Researcher: The target is a LexA family protein from Lacticaseibacillus: MRMLTPKQWRDRYIKILTLIDQSLDYQGCPPTLDSMGDKLHLSKSSVQVALVHMRRNGLVNWDRNAPRSLWVTEKGVSLYEEALHD

The starting antibody Fv, numbered sequentially along each chain, is: VH: QVQLVQSGAEVKKPGSSVKVSCKASGGSIKYYIVSWVRQAPGQGLEYLGYIVPAVDDTRYNQKFKGRVTITADKSTSTAYMELSSLRSEDTAVYYCARDGPSKRLSTPFGYWGQGTMVTVSS VL: DVVMTQSPLSLPVTLGQPASISCRSSQSLVNVYGINLLYWFQQRPGQSPRRLIYKASNRDSGVPDRFSGSGSGTDFTLKISRVEAEDVGVYYCMQTLQNPPTFGQGTKLEIK

The predicted pose of the binder on its target:
Amino acid sequence: MRMLTPKQWRDRYIKILTLIDQSLDYQGCPPTLDSMGDKLHLSKSSVQVALVHMRRNGLVNWDRNAPRSLWVTEKGVSLYEEALHD
Amino acid sequence: QVQLVQSGAEVKKPGSSVKVSCKASGGSIKYYIVSWVRQAPGQGLEYLGYIVPAVDDTRYNQKFKGRVTITADKSTSTAYMELSSLRSEDTAVYYCARDGPSKRLSTPFGYWGQGTMVTVSS
Amino acid sequence: DVVMTQSPLSLPVTLGQPASISCRSSQSLVNVYGINLLYWFQQRPGQSPRRLIYKASNRDSGVPDRFSGSGSGTDFTLKISRVEAEDVGVYYCMQTLQNPPTFGQGTKLEIK
Repeated sequence: MRMLTPKQWRDRYIKILTLIDQSLDYQGCPPTLDSMGDKLHLSKSSVQVALVHMRRNGLVNWDRNAPRSLWVTEKGVSLYEEALHD
Repeated sequence: QVQLVQSGAEVKKPGSSVKVSCKASGGSIKYYIVSWVRQAPGQGLEYLGYIVPAVDDTRYNQKFKGRVTITADKSTSTAYMELSSLRSEDTAVYYCARDGPSKRLSTPFGYWGQGTMVTVSS
Repeated sequence: DVVMTQSPLSLPVTLGQPASISCRSSQSLVNVYGINLLYWFQQRPGQSPRRLIYKASNRDSGVPDRFSGSGSGTDFTLKISRVEAEDVGVYYCMQTLQNPPTFGQGTKLEIK
């Protein structure tokens, strides 16, 4: 089974962080799993797996009791800022 | 600092198309929203649409549906806006703008190109 | 579309005096985090617009501290505490909460 490389995971994380930033700035709410899947050409389940992986790595979080509560942590902001300065 | 440099002024006939380029230097466009805005002579600002190059995501102002196409080339850090079926009321300065960094994430319309005058006349 | 209404549209000001520009939106600009998605731009004669204020009240880097933004919901204000000659131009508010982003009509600031 082929796993994504660290560079490939970083690229996916940054794309997801981009979509979150876009949705908060231009729609006023976090993006849906369906919308992220459509834009990334990934299944809804693959997006969910990526978000869980990002949460484990401290990049994003959410409240299970509040739908559409996804937010970017300070560590997530730092990763995104590094990519934006490249 | 990021600079957005746009292609030169154009004079077009009604019914034709125009494609304006917007090249970023000193920075990237890959993970940023790049937007297009126009300003008719003596008038205010009007939004056309955007692209997010990393995911090839576009969104357009429905006023221009079917006439505007926004694309990007990540390898050259260049965004493009093409407006078709030109009319005299499309005469305007066309600006590109890239979202800019903030204390948390990027924020809308942080850097602007110098503008490209498009004149549509018979 | 969200309608953004500025007043006044023409603002003659004496050098060194304060200036105040109002921007009203046809609906609330608050996102789910309580942040107002309202922006202010300055366009000097013959130049591209320049962002001054983001998210209602945050000054961009390099913007003099005589510029301040305030307000929430549907009512927003840009203030210049002491107008200088280089402040001549047109000021626009803009919202990004709803597609398409929309601008106010502009306020032309002139030195009288």

Modeller: Every structure and change in binding described here is predicted, not measured.

Researcher: With H: and L: marking the antibody's heavy and light chains, and target residues left unprefixed, the first trial is H:L105G, in CDR-H3. What happens?

Modeller: It is predicted to strengthen binding and becomes the template, the design on which further mutations are made. The leucine lay against D21, V77 and Y80, whereas glycine only grazes V77, Y80, E81 and L84. H:S106 loses its hydrogen bond to D21, but H:R59 gains one to the Y26 backbone, and H:D99 no longer sits close to the like-charged D25. Removing the side chain may let the loop settle more comfortably.

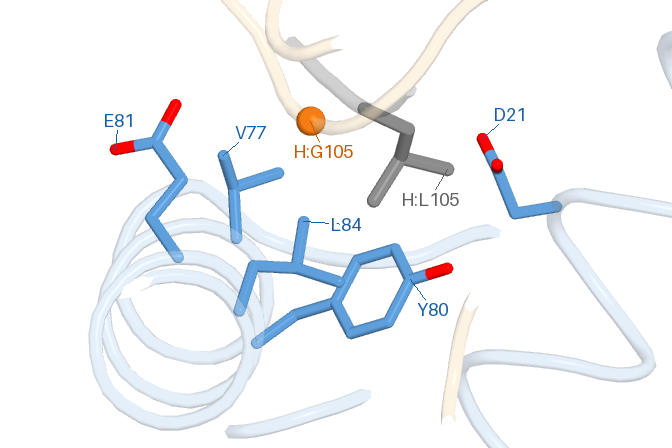
H:L105G, with the old side chain in gray, the new residue in orange, and target D21, V77, Y80, E81 and L84 in blue. These views use one predicted model apiece and draw its polar contacts as dashes; the discussion ignores those that don't recur across predictions.

Researcher: What about L:V32N, in CDR-L1?

Modeller: It is strongly disfavored by the calculation. Valine rests against G28 and C29, and its backbone hydrogen-bonds to that of G28. Asparagine keeps no stable contact, and the salt bridge from H:K30 to D11 is among the losses elsewhere. A compact nonpolar side chain probably helps hold the two backbones together.

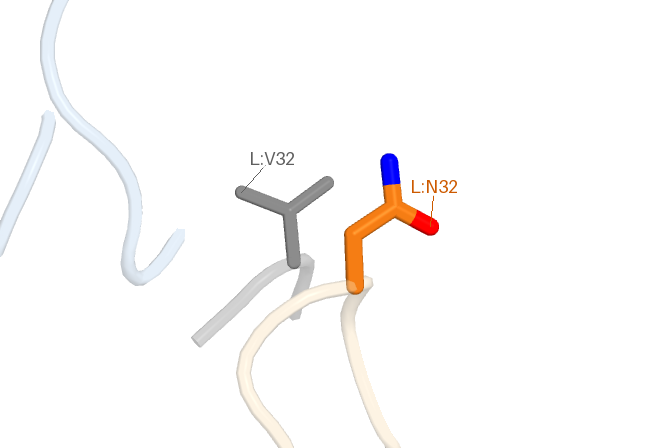
L:V32N, with the old binder laid onto the new pose and no target residue near enough to draw.

Researcher: How does H:S35T, in CDR-H1, compare with the template?

Modeller: It is inferior by the score. Serine and threonine both just brush Y26, so the local contacts do not explain the result. Elsewhere, H:R59 and L:Y33 lose hydrogen bonds to the backbones of Y26 and S69, respectively.

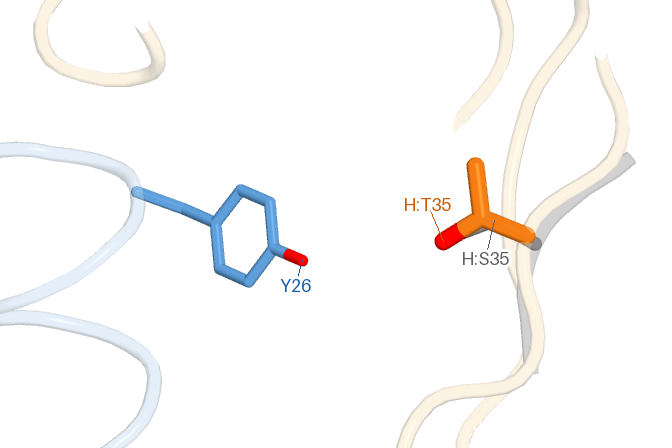
H:S35T beside target Y26.

Researcher: The next trial puts an acid into CDR-L1 with L:Y39E.

Modeller: That is expected to reduce affinity greatly. The tyrosine makes only glancing contact with D25, and with glutamate the antibody cannot be placed reliably on the target. Repulsion from D25 is a plausible cause, as is the loss of an aromatic ring that may support the neighboring loops.

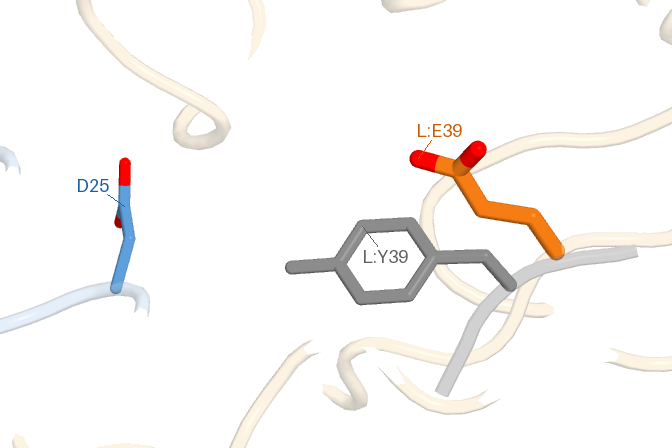
L:Y39E shown with target D25.

Researcher: And exchanging one aromatic residue for another in that loop, with L:Y33W?

Modeller: Binding is predicted to weaken sharply. Tyrosine sits against L24 and P30 and hydrogen-bonds to the backbones of S69 and L70. Tryptophan touches L24, P30 and S69 but makes neither bond, while H:Y50 and H:R59 lose contacts with Y26. The larger ring system may fit poorly here and shift the antibody.

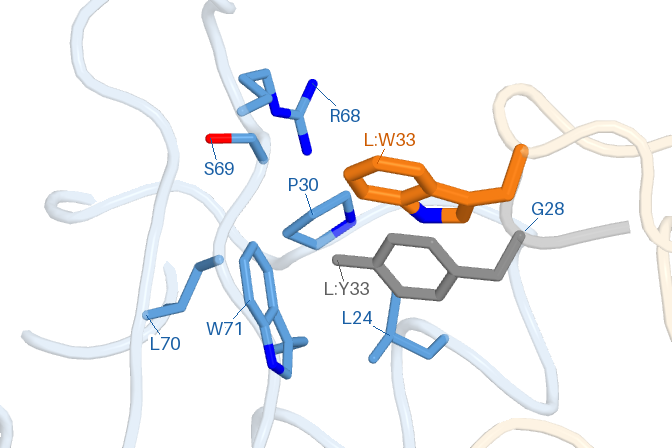
L:Y33W among target L24, G28, P30, R68, S69, L70 and W71.

Researcher: Back in CDR-H3, what does H:G105F do?

Modeller: The calculation disfavors it, so glycine stays. Phenylalanine presses against D21, V72, V77 and Y80, where glycine hardly reaches the target. However, H:Y50 and H:R59 lose contacts with Y26, and H:A54 leaves K15. Taken with the leucine result, this suggests that bulk here buys local packing at the expense of the wider fit.

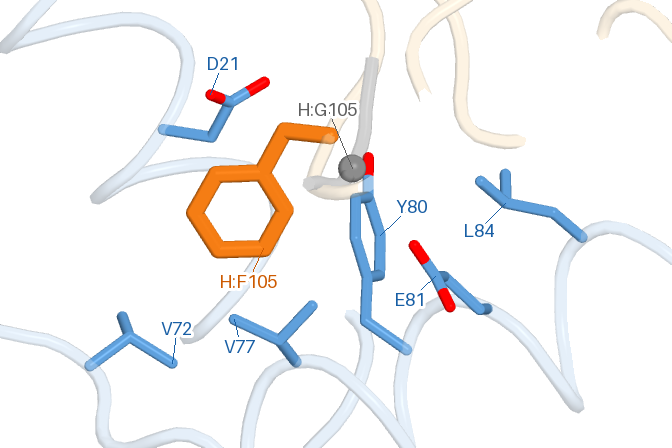
H:G105F with target D21, V72, V77, Y80, E81 and L84.

Researcher: One residue along, how does H:S106T fare?

Modeller: It is expected to enhance affinity and joins H:L105G in the template. Serine only skimmed D21, D25, Y80 and L84. Threonine hydrogen-bonds to D21 through both backbone and side chain, and leans on L84. H:R104 also gains a hydrogen bond to the V72 backbone, though H:A54 loses contact with K15. The added methyl probably supplies packing while orienting the hydroxyl toward the acid.

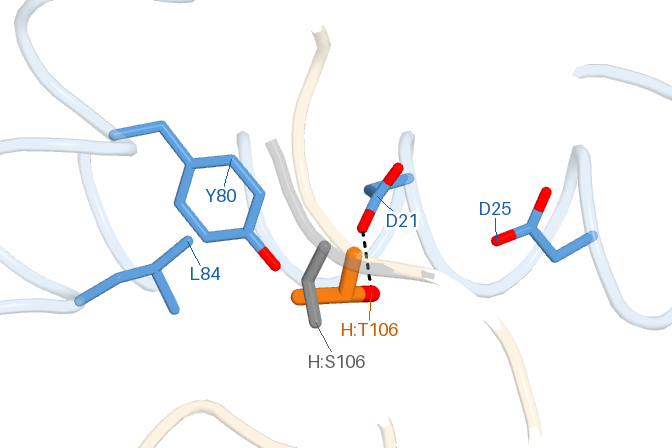
H:S106T alongside target D21, D25, Y80 and L84.

Researcher: What follows from H:P108S, also in CDR-H3?

Modeller: It is predicted to weaken binding. Proline lies against both D25 and Y26. Serine touches Y26 and hydrogen-bonds to it, but gives up D25. H:D99 also stops packing against Y26, and the new bond from H:R104 to V72 disappears. The proline ring may shape the loop in a way that an extra hydrogen bond cannot replace.

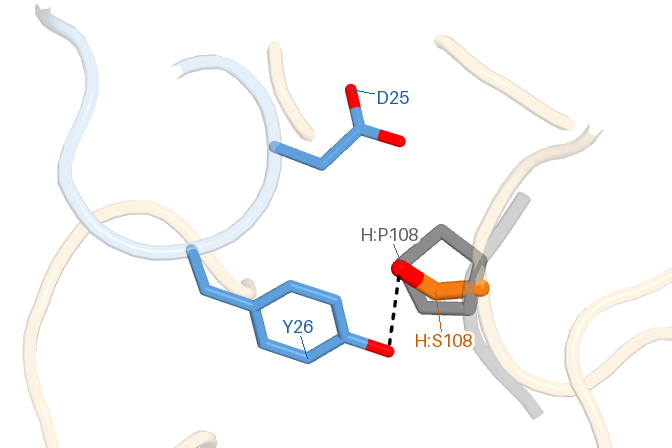
H:P108S next to target D25 and Y26.

Researcher: Moving to CDR-H1, what is the outcome of H:Y31D?

Modeller: It is far inferior by the score. Tyrosine covers the nonpolar side chains of I14 and A83, whereas the aspartate variant yields no dependable binding arrangement. A short, charged group is presumably a poor cover for that patch, and nearby D11 could repel it.

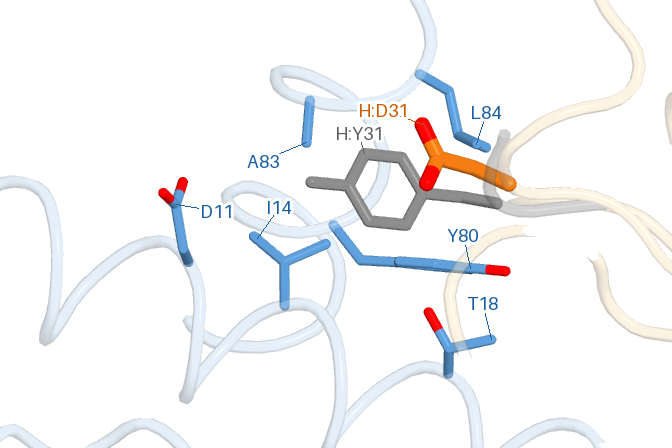
H:Y31D with target D11, I14, T18, Y80, A83 and L84.

Researcher: And L:T96L, in CDR-L3?

Modeller: A large reduction in affinity is expected. Threonine hydrogen-bonds to the D25 backbone and nestles against Y26. With leucine, the modelled complex is too uncertain to assign contacts. Leucine is larger and lacks a hydroxyl, so it may both crowd the site and forfeit the bond.

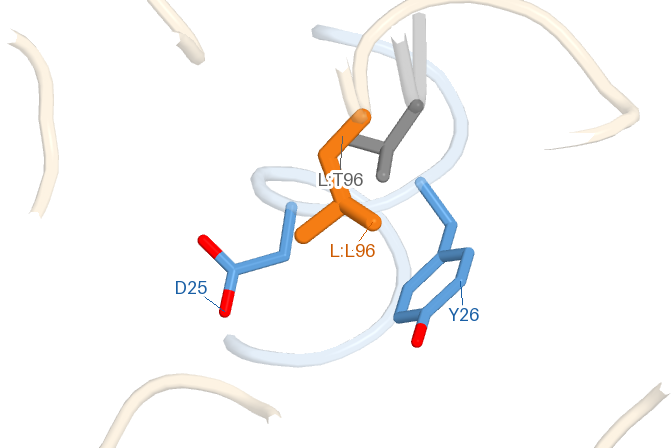
L:T96L shown with target D25 and Y26.

Researcher: In the same loop, how does L:P101D turn out?

Modeller: The calculation heavily disfavors it. Aspartate keeps proline's contact with Y26 and adds a hydrogen bond to it, and new contacts appear elsewhere, including a bond from H:D57 to Q22. But H:D99 loses its hold on Y26, and H:T106 loses its backbone bond to D21. The new acid may compete with H:D99 for the tyrosine, while being costly to remove from water.

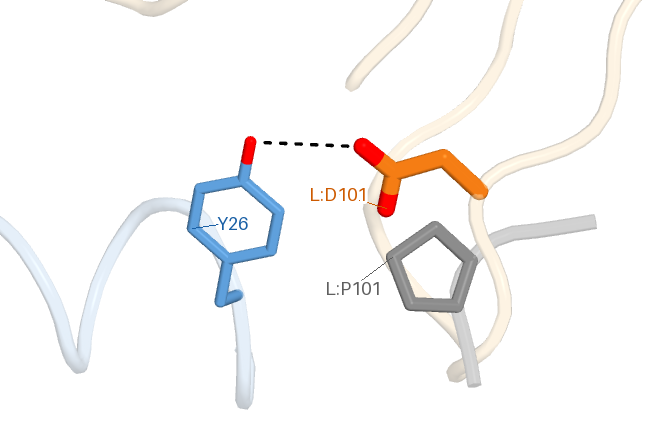
L:P101D and target Y26.

Researcher: Returning to CDR-L1, what does L:Y33L give?

Modeller: Predicted binding is about unchanged, and the template keeps tyrosine. Leucine retains the packing against L24 but drops the hydrogen bond to the L70 backbone. Meanwhile, the backbones of H:Y31 and H:G105 gain bonds to Q22 and E81, respectively. The tyrosine hydroxyl thus seems dispensable, which points to size or shape as tryptophan's problem.

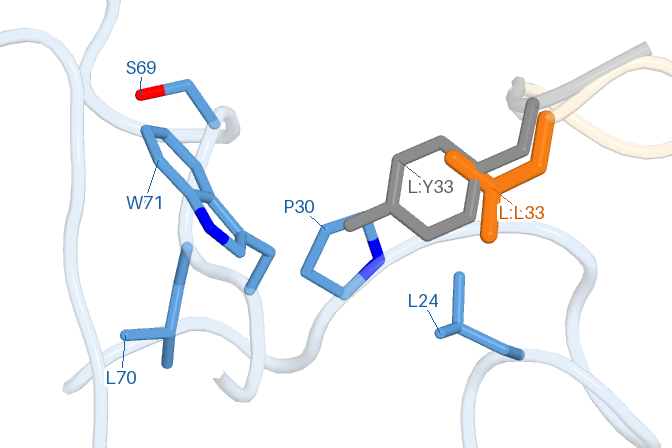
L:Y33L among target L24, P30, S69, L70 and W71.

Researcher: What if H:D99T removes a charge from CDR-H3?

Modeller: That is predicted to weaken binding substantially. Aspartate both touches Y26 and hydrogen-bonds to it, while threonine has no lasting contact with the target. The H:T106 backbone bond to D21 goes too, as does a bond from L:N31 to the L24 backbone. The carboxylate appears to be a well-placed acceptor for the Y26 hydroxyl.

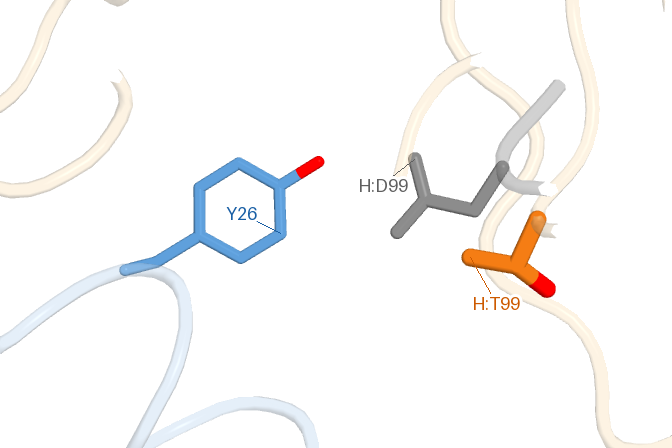
H:D99T shown with target Y26.

Researcher: How about H:R59H, in CDR-H2?

Modeller: It is roughly level by the score, so arginine remains. Arginine hydrogen-bonds to the Y26 backbone and lies along Q27. Histidine maintains neither contact, and H:Y50 also comes away from Y26. These interactions apparently add little on balance, so their loss alone is unlikely to explain the earlier setbacks.

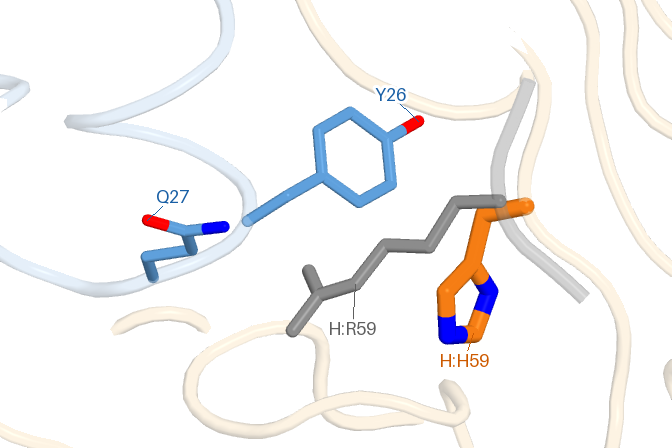
H:R59H with target Y26 and Q27.

Researcher: What is the prediction for H:I33Y, in CDR-H1?

Modeller: Affinity is expected to fall steeply. Tyrosine contacts Q22 and Y26 just as isoleucine does, and the H:Y31 backbone gains a bond to Q22. Yet H:Y50 and L:P101 lose their packing against Y26, as does L:V32 against G28. The large ring may act as a wedge that holds other loops off the target.

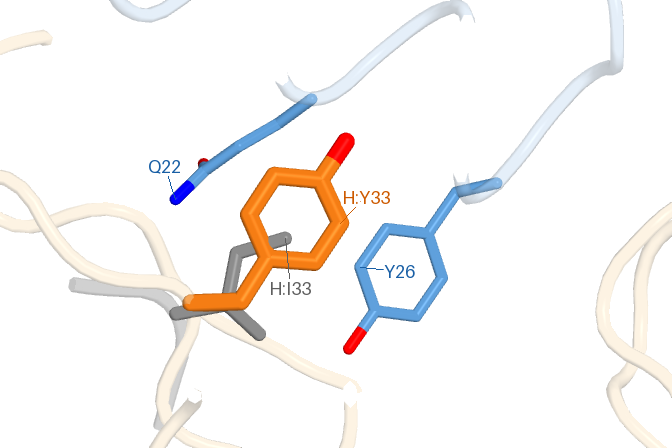
H:I33Y beside target Q22 and Y26.

Researcher: And H:I33A, at the same position?

Modeller: It is favored by the calculation and enters the template. Alanine gives up isoleucine's contact with Q22 but still meets Y26, and H:V55 now reaches L19. There are apparent costs: H:D99 is again close to D25, L:N31 loses its bond to the L24 backbone, and L:P101 leaves Y26. The contacts alone do not explain the gain, but the trend from tyrosine through isoleucine to alanine suggests that space is tight.

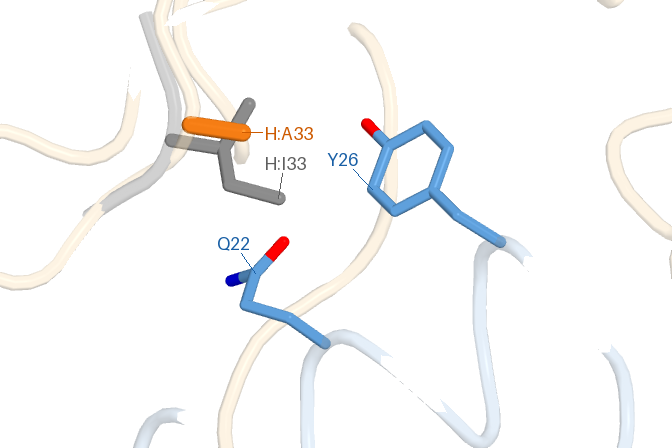
H:I33A beside target Q22 and Y26.

Researcher: What does a positive charge in CDR-L3 do, with L:T96R?

Modeller: The result is markedly inferior by the score, and threonine is retained. Arginine lies against D25 and Y26, forming a salt bridge with the first and a hydrogen bond with the second. However, threonine's bond to the D25 backbone is gone. Although L:P101 regains Y26, that tyrosine loses its packing with H:A33 and its hydrogen bonds with H:R59 and H:D99. Like leucine, arginine is probably too large, despite its complementary charge.

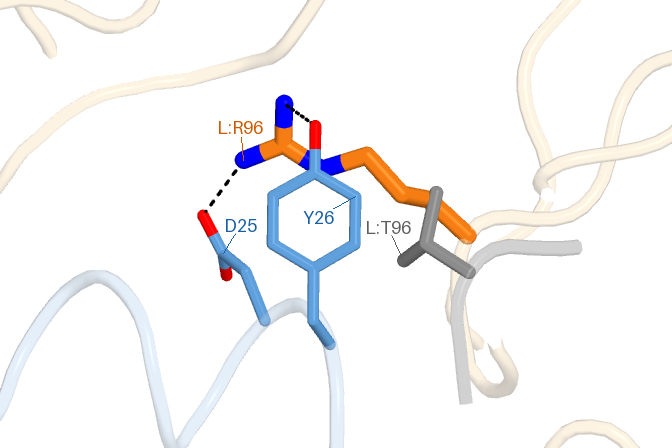
L:T96R next to target D25 and Y26.

Researcher: Which design is best overall?

Modeller: The one carrying H:I33A/H:L105G/H:S106T, which is predicted to bind far more strongly than the starting antibody: VH: QVQLVQSGAEVKKPGSSVKVSCKASGGSIKYYAVSWVRQAPGQGLEYLGYIVPAVDDTRYNQKFKGRVTITADKSTSTAYMELSSLRSEDTAVYYCARDGPSKRGTTPFGYWGQGTMVTVSS VL: DVVMTQSPLSLPVTLGQPASISCRSSQSLVNVYGINLLYWFQQRPGQSPRRLIYKASNRDSGVPDRFSGSGSGTDFTLKISRVEAEDVGVYYCMQTLQNPPTFGQGTKLEIK

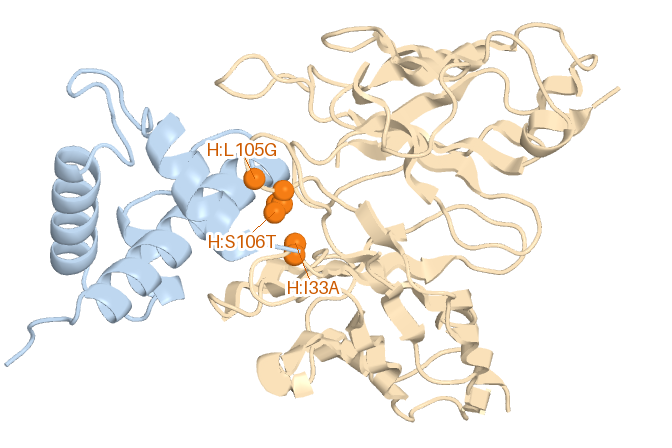
The whole final complex, with the target in pale blue, the binder in pale orange and the side chains that differ from the start as orange spheres.

Researcher: What does this target want from a binder?

Modeller: The predictions favor a close fit around D25 and Y26, built from both chains. That means an aspartate at H:99 to hydrogen-bond to Y26, a proline at H:108 against both residues, and a compact threonine at L:96 to reach the D25 backbone. L:K55 pairs with D25, while H:R104 and H:D57 form outlying salt bridges with E74 and K39, though no trial tests these three.

Around that center, the calculation prefers small residues at H:33 and H:105, and a threonine at H:106 that bonds to D21 and Q22 while touching L84. It also favors nonpolar surface from H:Y31 over I14 and A83, valine at L:32 by G28 and C29, and either tyrosine or leucine at L:33 against L24.

The predictions argue against bulk at H:33, H:105 and L:96, tryptophan at L:33, and acids at H:31, L:39 and L:101. Even an added methyl at H:35 is disfavored. A new hydrogen bond or salt bridge is not expected to help if it disturbs the existing fit around Y26.